The target is a bacterial anti-sigma factor antagonist.

Target sequence: MEVDERKENGITILVLKGRLDSNTSDQFGEKLYSLIQAGENKLVLDLGGVDYISSAGLRVIIKSVKDLKRIDGQLCLCSMKDYIREIFDLSGIATILPIHPTLEESLHAL

Starting nanobody, numbered sequentially along the chain: QVQLVESGGGLVQVGGSLRLSCVVSGSIFINSFMGWYRQAPGKRREMVADILNEILPDYAGSVKGRFTISRDNAKKTSYLQMNNVKPEDTGVYYCRLEQDGDYWGQGTQVTVSS

The predicted pose of the binder on its target:
């Protein structure tokens, strides 16, 4: 899985490509944790390039939502394919963080 | 207080089946993970299976196709159906709940005999 990091107006954008599963989620989780520990409190995950997500991948996202809440930060997700969004809806995770159709909408909400 | 109580462990013949249950007392979040871990003598505790909510199971490679995890949020219970058991499945099986913290049961022994 590839992760491209960008910054825009105090917001850190992570563009993900590939699979977020038990083989990739630990490394991605470590990257999120280090950004939060460095004081990044406004994050957007662009999931447009994500083809698959497992329970291990969702665990990383849930943990990051909780970690950011402790420092009054926020995580937004955007650009999901319909079948990926359905996993978030069915799991109940869509109720705990903002999800937008586009990166621009997520940036505007932060 | 959140507490986890495992049941269903015991002696089972190679190739047989066993069902483990774990009941949670206290509050459970729907967007939480419930799981089963096991520890054989002299080995580290390893993940066997977990499930997010009632819908997204994941399995260790060694048990895939033989074990099934399920979860009933209304009963605050997770289940591990162990089919076609092997000697290497012997160990203490621990229930785990991961939500606002990390909670473990005390474990239930599973022994696979030939």
């Amino acid at each position: 899985m590839e992760v491209d990091e960008r910054k825009e107006n105090g917001i850190t954008i992570l563009v993900l490509k590939g699979r977020l599963d038990s083989n990739t989620s630990d490394q991605f989780g470590e990257k999120l944790y280090s950004l939060i520990q460095a004081g990044e409190n406004k994050l957007v995950l662009d999931l447009g390039g994500v083809d698959y997500i497992s329970s291990a991948g969702l665990r990383v996202i849930i943990k990051s939502v909780k970690d950011l809440k402790r420092i009054d930060g926020q995580l937004c997700l955007c650009s999901m394919k319909d079948y990926i969004r359905e996993i978030f809806d069915l799991s109940g995770i869509a109720t705990i963080l903002p999800i937008h159709p586009t990166l621009e909408e997520s940036l505007h909400a932060l | 207080q959140v507490q986890l109580v495992e049941s269903g462990g015991g002696l089972v013949q190679v190739g047989g089946s066993l069902r483990l249950s774990c009941v949670v007392s206290g509050s459970i979040f729907i967007n939480s993970f419930m799981g089963w871990y096991r520890q054989a003598p002299g080995k580290r505790r390893e993940m066997v299976a977990d499930i997010l909510n009632e819908i997204l199971p994941d399995y260790a490679g060694s048990v895939k196709g033989r074990f099934t995890i399920s979860r009933d949020n209304a009963k605050k219970t997770s289940y591990l159906q162990m089919n076609n058991v092997k000697p290497e499945d012997t160990g203490v099986y621990y229930c785990r709940l991961e939500q606002d913290g990390d909670y473990w049961g005390q474990g239930t022994q599973v022994t696979v005999s030939s």

All structures and binding effects described here were computed, and none was measured.

The first variant changed the binder's aspartate 58 to tryptophan in CDR2, where the aspartate only grazed the target's Ser22 and Ser55. It was expected to be a weaker binder than the starting design, which remained the running best. No reliable binding arrangement emerged, so the contacts offered no explanation.

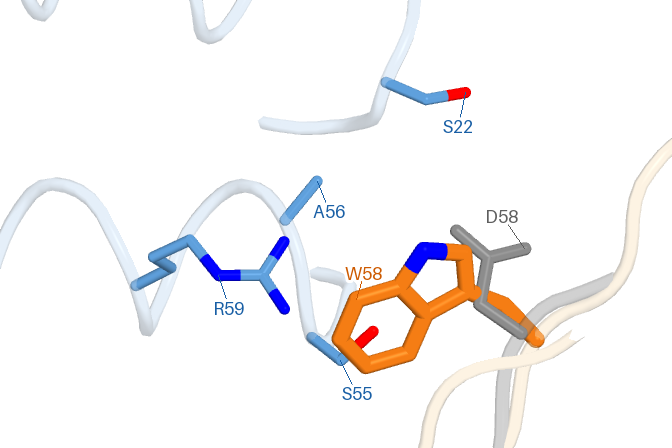
Aspartate 58 to tryptophan, overlaid on the earlier pose near target Ser22, Ser55, Ala56 and Arg59, with the old side chain gray, the new one orange and target residues blue. Each close-up shows one of several predicted models, with close polar atoms joined by dashes; a bond that most other predictions lack is treated as absent in the text.

Two substitutions came together next: asparagine 31 to threonine in CDR1 and aspartate 100 to glycine in CDR3. Asn31 had brushed the target's Ser91, Ile93 and Ile96, while Asp100 just reached its Lys66. The modelled interface deteriorated, and both were dropped. The variant could not be placed with confidence, and neither substitution could be singled out as the cause.

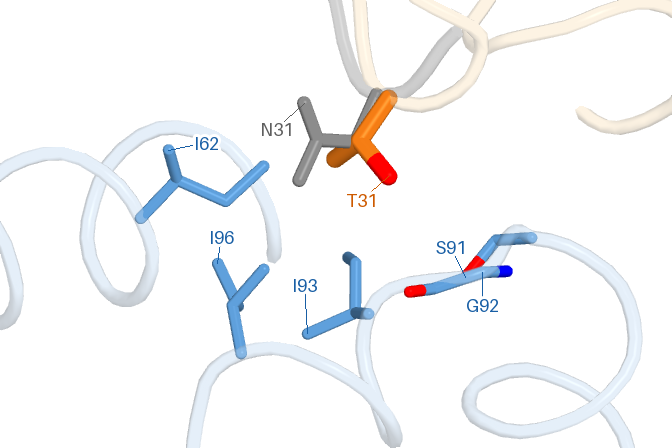
Asparagine 31 to threonine, near target Ile62, Ser91, Gly92, Ile93 and Ile96.

In CDR3, changing glutamate 98 to tryptophan replaced a residue that formed a salt bridge with the target's Arg59. The prediction was for weaker binding, so the starting design stayed. The new pose was uncertain, but giving up a charge pair was a plausible cost.

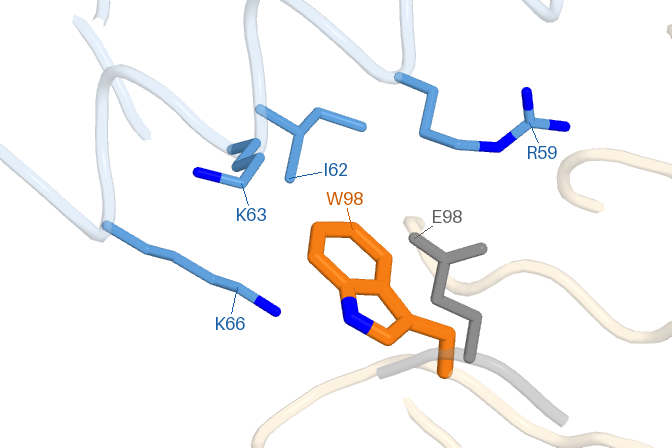
Glutamate 98 to tryptophan, beside target Arg59, Ile62, Lys63 and Lys66.

The substitution of leucine 52 to isoleucine altered a CDR2 side chain resting against the target's Leu58, Ser91 and Ile93. The modelled interface improved, and this variant became the running best. Ile52 touched the same residues, so the contacts did not account for the gain. Branching nearer the backbone may have suited this largely hydrophobic patch.

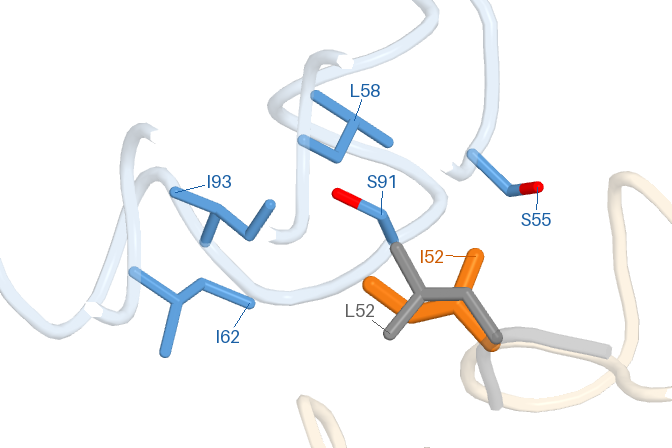
Leucine 52 to isoleucine, among target Ser55, Leu58, Ile62, Ser91 and Ile93.

On that background, aspartate 58 to tryptophan was combined with glutamate 98 to tryptophan. Asp58 had only a marginal contact with the target's Ser55, and Glu98 paired with its Arg59. This variant was expected to be a much stronger binder, and both substitutions were carried forward.

Trp58 donated a hydrogen bond to the backbone of target Ile53 and packed against Ser54, Ser55 and Leu58, while Trp98 lay against target Arg59 and Ile62. Tryptophan suits such sites because its broad ring can cover both hydrocarbon and an arginine side chain, and its ring NH can bond to a carbonyl. Neighbouring contacts shifted too: binder Asp50 settled against target Ser55 and binder Leu56 against target Leu90, while Ile52 left target Leu58. Each tryptophan had been unfavorable alone, so they may have supported a shared pose, although Ile52 was also absent from those earlier variants.

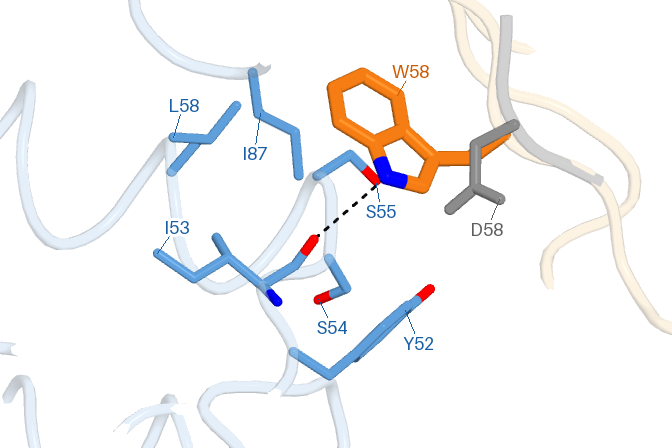
Aspartate 58 to tryptophan, with the old binder overlaid on the new pose, near target Tyr52, Ile53, Ser54, Ser55, Leu58 and Ile87.

Another CDR2 substitution, leucine 56 to tyrosine, replaced a side chain nestled against the target's Ile87, Leu90 and Ser91. The modelled interface deteriorated sharply, and the leucine was kept. No dependable pose was found. The longer, rigid ring with its polar tip may have been a poor match for the space leucine filled.

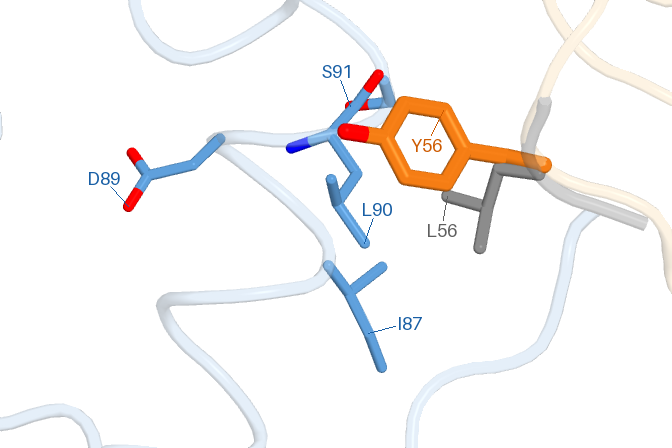
Leucine 56 to tyrosine, overlaid on the earlier pose beside target Ile87, Asp89, Leu90 and Ser91.

In CDR1, isoleucine 30 to proline changed a residue with no lasting contact with the target. The variant was expected to be a stronger binder and became the running best. Pro30 made no steady contact either, and binder Asn53 lost a hydrogen bond to the backbone of target Leu90, so the contacts left the gain unexplained. Proline restricts the backbone and may have favored a useful loop shape.

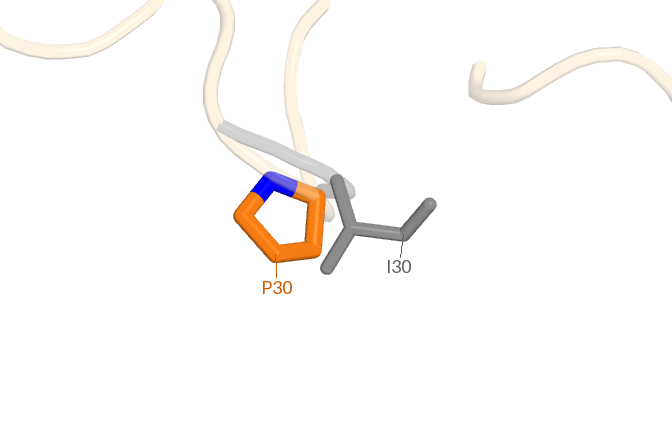
Isoleucine 30 to proline, with no target residue close enough to be drawn.

The adjacent substitution, phenylalanine 29 to serine, also involved a residue that did not consistently touch the target. Again the modelled interface improved, and Ser29 joined the running best. The serine stayed clear of the target, but binder Asn53 regained its bond to the Leu90 backbone and binder Asp100 formed a salt bridge with target Lys66. Meanwhile, binder Gln99 lost its backbone hydrogen bond to Lys66, and binder Ile55 drew away from Leu90. The benefit was probably indirect, perhaps through the way the loops settled.

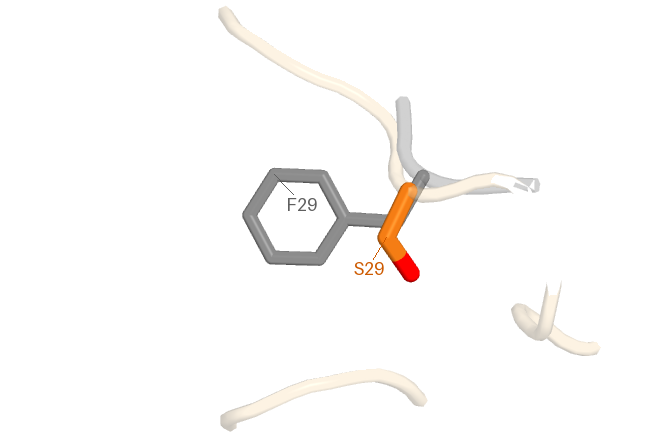
Phenylalanine 29 to serine, with no target residue near enough to appear.

Changing tryptophan 98 to glutamine replaced the ring lying on the target's Arg59 and Ile62. Much weaker binding was predicted, and the running best stood. The variant had no trustworthy pose, but a slim, polar amide would probably cover that helical surface less well than the ring had.

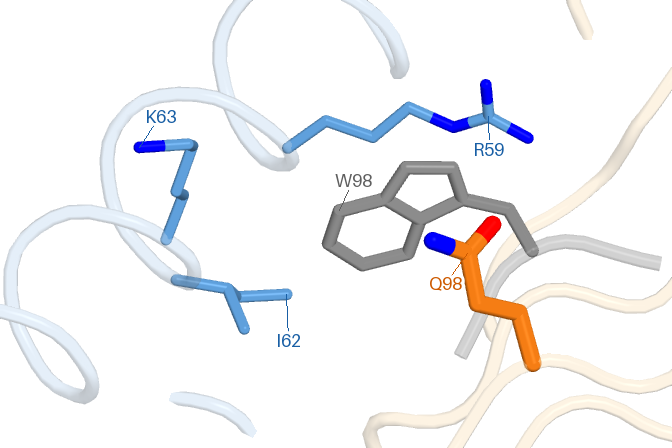
Tryptophan 98 to glutamine, near target Arg59, Ile62 and Lys63.

Next, aspartate 100 to glycine was tried alone, now that Asp100 formed a salt bridge with the target's Lys66. The modelled interface deteriorated greatly, so the aspartate stayed. Where this variant sat was unclear. Glycine removes the charge and loosens the backbone, and either effect could have unsettled CDR3.

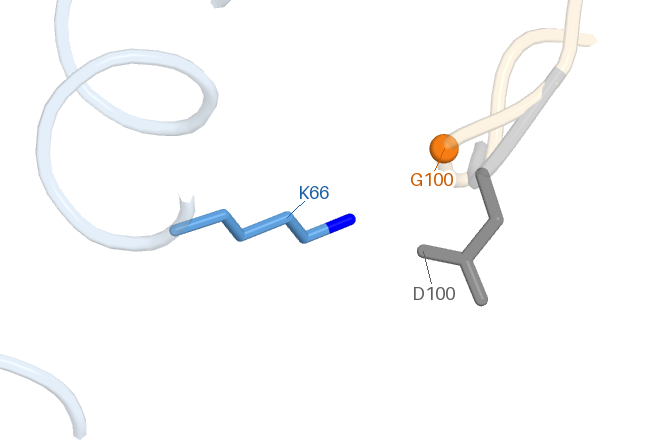
Aspartate 100 to glycine, overlaid on the earlier pose next to target Lys66.

With tryptophan 98 to valine, the side chain spanning the target's Arg59 and Ile62 became small and branched. This variant was expected to be a weaker binder and was set aside. Val98 still touched Arg59 but no longer reached Ile62, suggesting that hydrophobic character needed enough size to go with it.

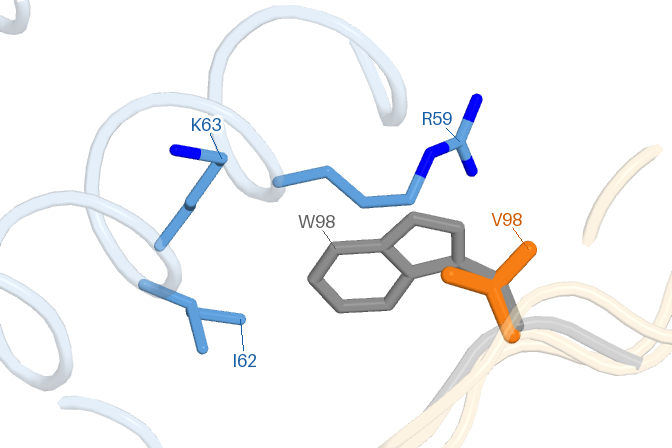
Tryptophan 98 to valine, facing target Arg59, Ile62 and Lys63.

Also in CDR3, arginine 96 to proline removed a positive charge that sat close to the target's like-charged Arg59. The modelled interface deteriorated markedly, and Arg96 was retained. Pro96 made no steady target contact, and binder Trp98 lost its packing on target Ile62. Any relief of repulsion was apparently outweighed, perhaps because proline distorted the base of the loop that positioned Trp98.

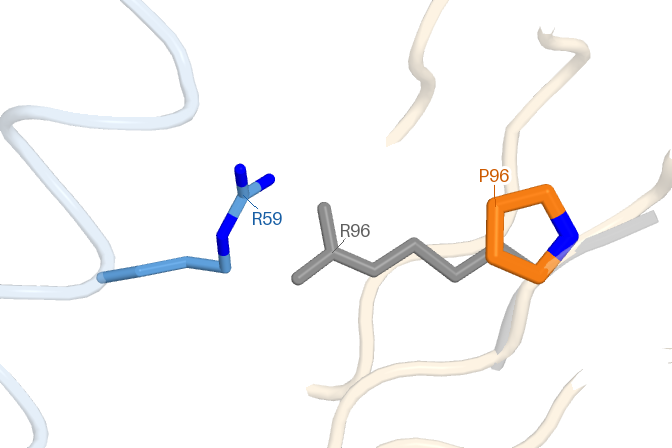
Arginine 96 to proline, near target Arg59.

The substitution of phenylalanine 33 to serine took away a CDR1 ring that lay across the target's Ser55, Leu58, Arg59 and Ile62. The result was expected to be a far weaker binder, leaving the running best in place. Ser33 hydrogen-bonded to Arg59 and packed against it, but reached none of the others. Binder Ile52 picked up contacts with target Ser55 and Leu58, while the salt bridge from Asp100 to target Lys66 disappeared. A new hydrogen bond seemingly could not replace broad coverage of the helix.

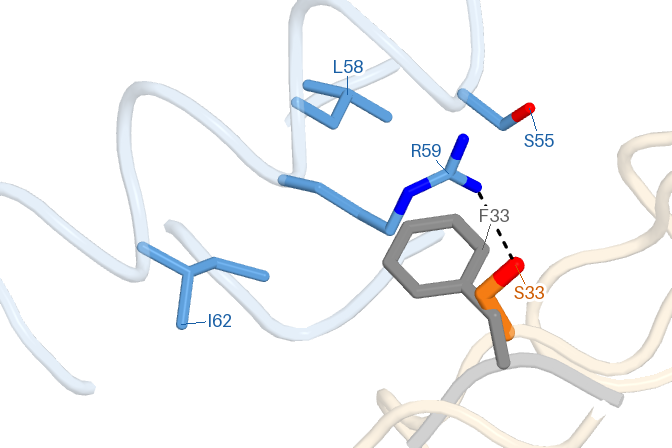
Phenylalanine 33 to serine, against target Ser55, Leu58, Arg59 and Ile62.

One variant paired asparagine 31 to tryptophan with tryptophan 98 to phenylalanine. Asn31 had lightly touched the target's Ile62, Ser91, Gly92 and Ile96, and Trp98 rested on its Arg59 and Ile62. The modelled interface deteriorated substantially, and neither was kept. Trp31 packed on target Ile62, Lys66 and Ile96, and Phe98 preserved the tryptophan's partners. However, binder Asp100 traded its salt bridge with Lys66 for a backbone hydrogen bond, and binder Leu56 lost target Leu90. The added bulk may have shifted the interface, though the two substitutions' effects could not be separated.

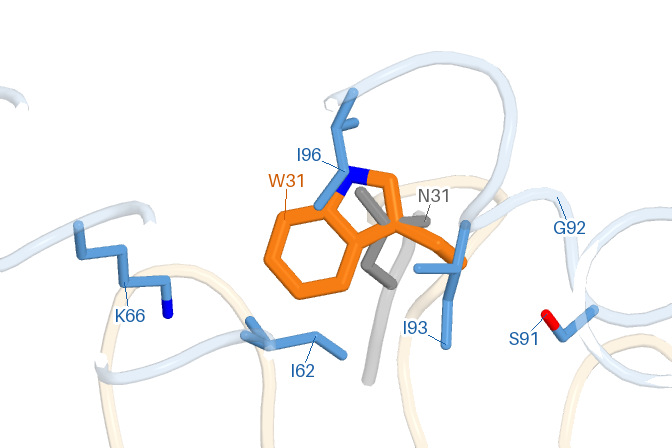
Asparagine 31 to tryptophan, near target Ile62, Lys66, Ser91, Gly92, Ile93 and Ile96.

In CDR2, asparagine 53 to serine shortened a residue hydrogen-bonded to the backbone of target Leu90. The modelled interface was essentially unchanged, and the running best kept its asparagine. Ser53 made the same bond, and binder Ile55 gained contact with Leu90. Either small polar side chain appeared able to serve here.

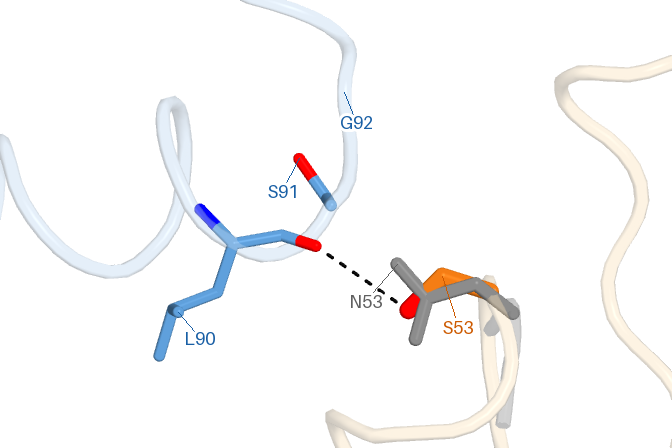
Asparagine 53 to serine, beside target Leu90, Ser91 and Gly92.

Changing tryptophan 98 to glutamate put the starting residue back in place of the ring on target Arg59 and Ile62. This variant was expected to be a much weaker binder and was discarded. It gave no convincing pose, although glutamate had originally paired with Arg59. As in the first variant, Trp58 fared poorly without Trp98, which supported the idea that the tryptophans depended on each other.

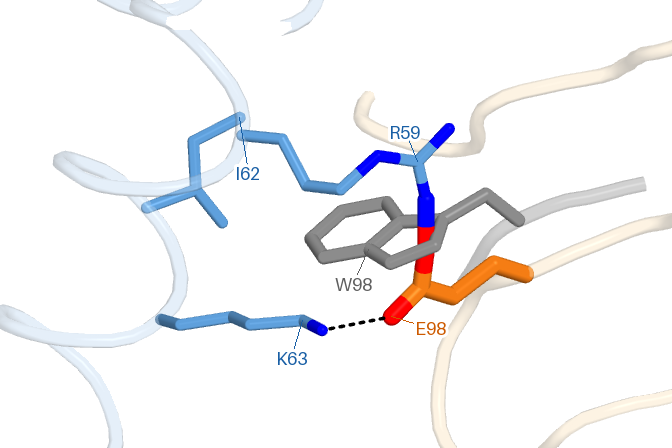
Tryptophan 98 to glutamate, near target Arg59, Ile62 and Lys63.

Asparagine 31 to threonine was then combined with asparagine 53 to leucine. Asn31 had skimmed the target's Ile62, Ser91, Gly92 and Ile96, while Asn53 bonded to its Leu90 backbone. A large deterioration of the modelled interface followed, and both asparagines stayed. The pose was unresolved. Leucine's side chain cannot form that hydrogen bond, but Thr31 had also appeared in an earlier unfavorable pair, so either could have contributed.

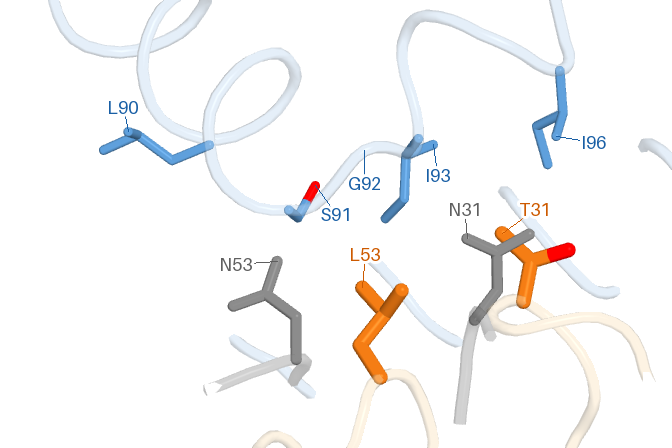
Asparagine 31 to threonine and asparagine 53 to leucine, near target Leu90, Ser91, Gly92, Ile93 and Ile96.

The substitution of leucine 56 to threonine put a shorter, more polar residue where leucine packed on the target's Ile87, Leu90 and Ser91. Predicted binding was weaker, and the running best held. Thr56 only grazed those residues, and new contacts from binder Asn31 to target Ile93 and binder Trp58 to target Ile87 did not compensate. Taken with the tyrosine result, this suggested a site suited to a medium-sized aliphatic side chain.

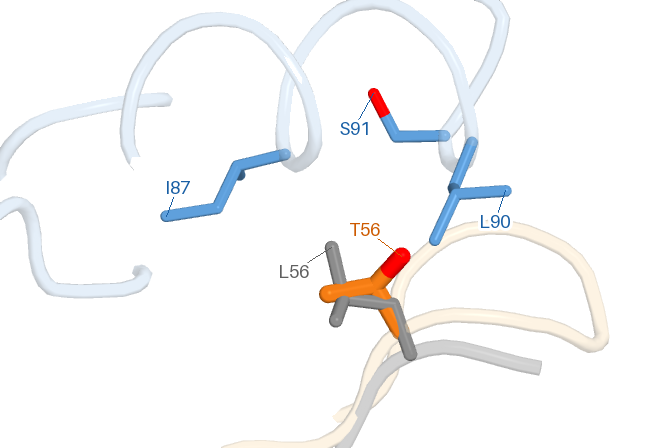
Leucine 56 to threonine, beside target Ile87, Leu90 and Ser91.

The overall best design carried Ser29, Pro30, Ile52, Trp58 and Trp98. It had a confidently modelled interface and was expected to be a far stronger binder than the starting nanobody.

Its sequence was: QVQLVESGGGLVQVGGSLRLSCVVSGSISPNSFMGWYRQAPGKRREMVADIINEILPWYAGSVKGRFTISRDNAKKTSYLQMNNVKPEDTGVYYCRLWQDGDYWGQGTQVTVSS

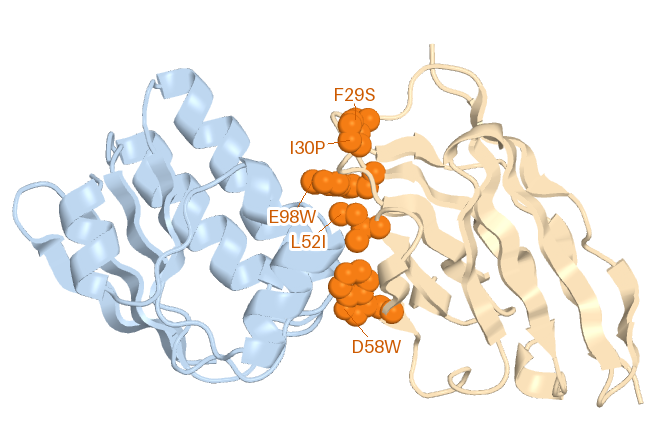
The whole final complex, with the target pale blue, the binder pale orange and side chains that differ from the start as orange spheres.

On this target, the predictions favored broad aromatic coverage of the helical surface from Ser55 to Ile62. Binder Phe33 spanned that stretch, Trp98 covered target Arg59 and Ile62, and Trp58 packed around target Ser55 while bonding to the Ile53 backbone. The two tryptophans were favored as a pair. Around the target's Ile87, Leu90 and Ser91, the preference was for well-fitted aliphatic residues, Ile52 and Leu56, with a small hydrogen-bond donor such as asparagine or serine at binder position 53.

Acidic binder residues complemented the target's positive charges, Asp50 pairing with Arg59 and Asp100 with Lys66, although Asp50 was never varied. Away from the contact surface, the predictions also favored Ser29 and Pro30, possibly for their effect on loop shape.

They disfavored shrinking Phe33, putting small or polar residues at binder position 98 alongside Trp58, and replacing Leu56 with either tyrosine or threonine. Proline at binder position 96 and glycine at 100 were also changes to avoid, and no variant that altered Asn31 improved the modelled interface, though that residue was never changed alone.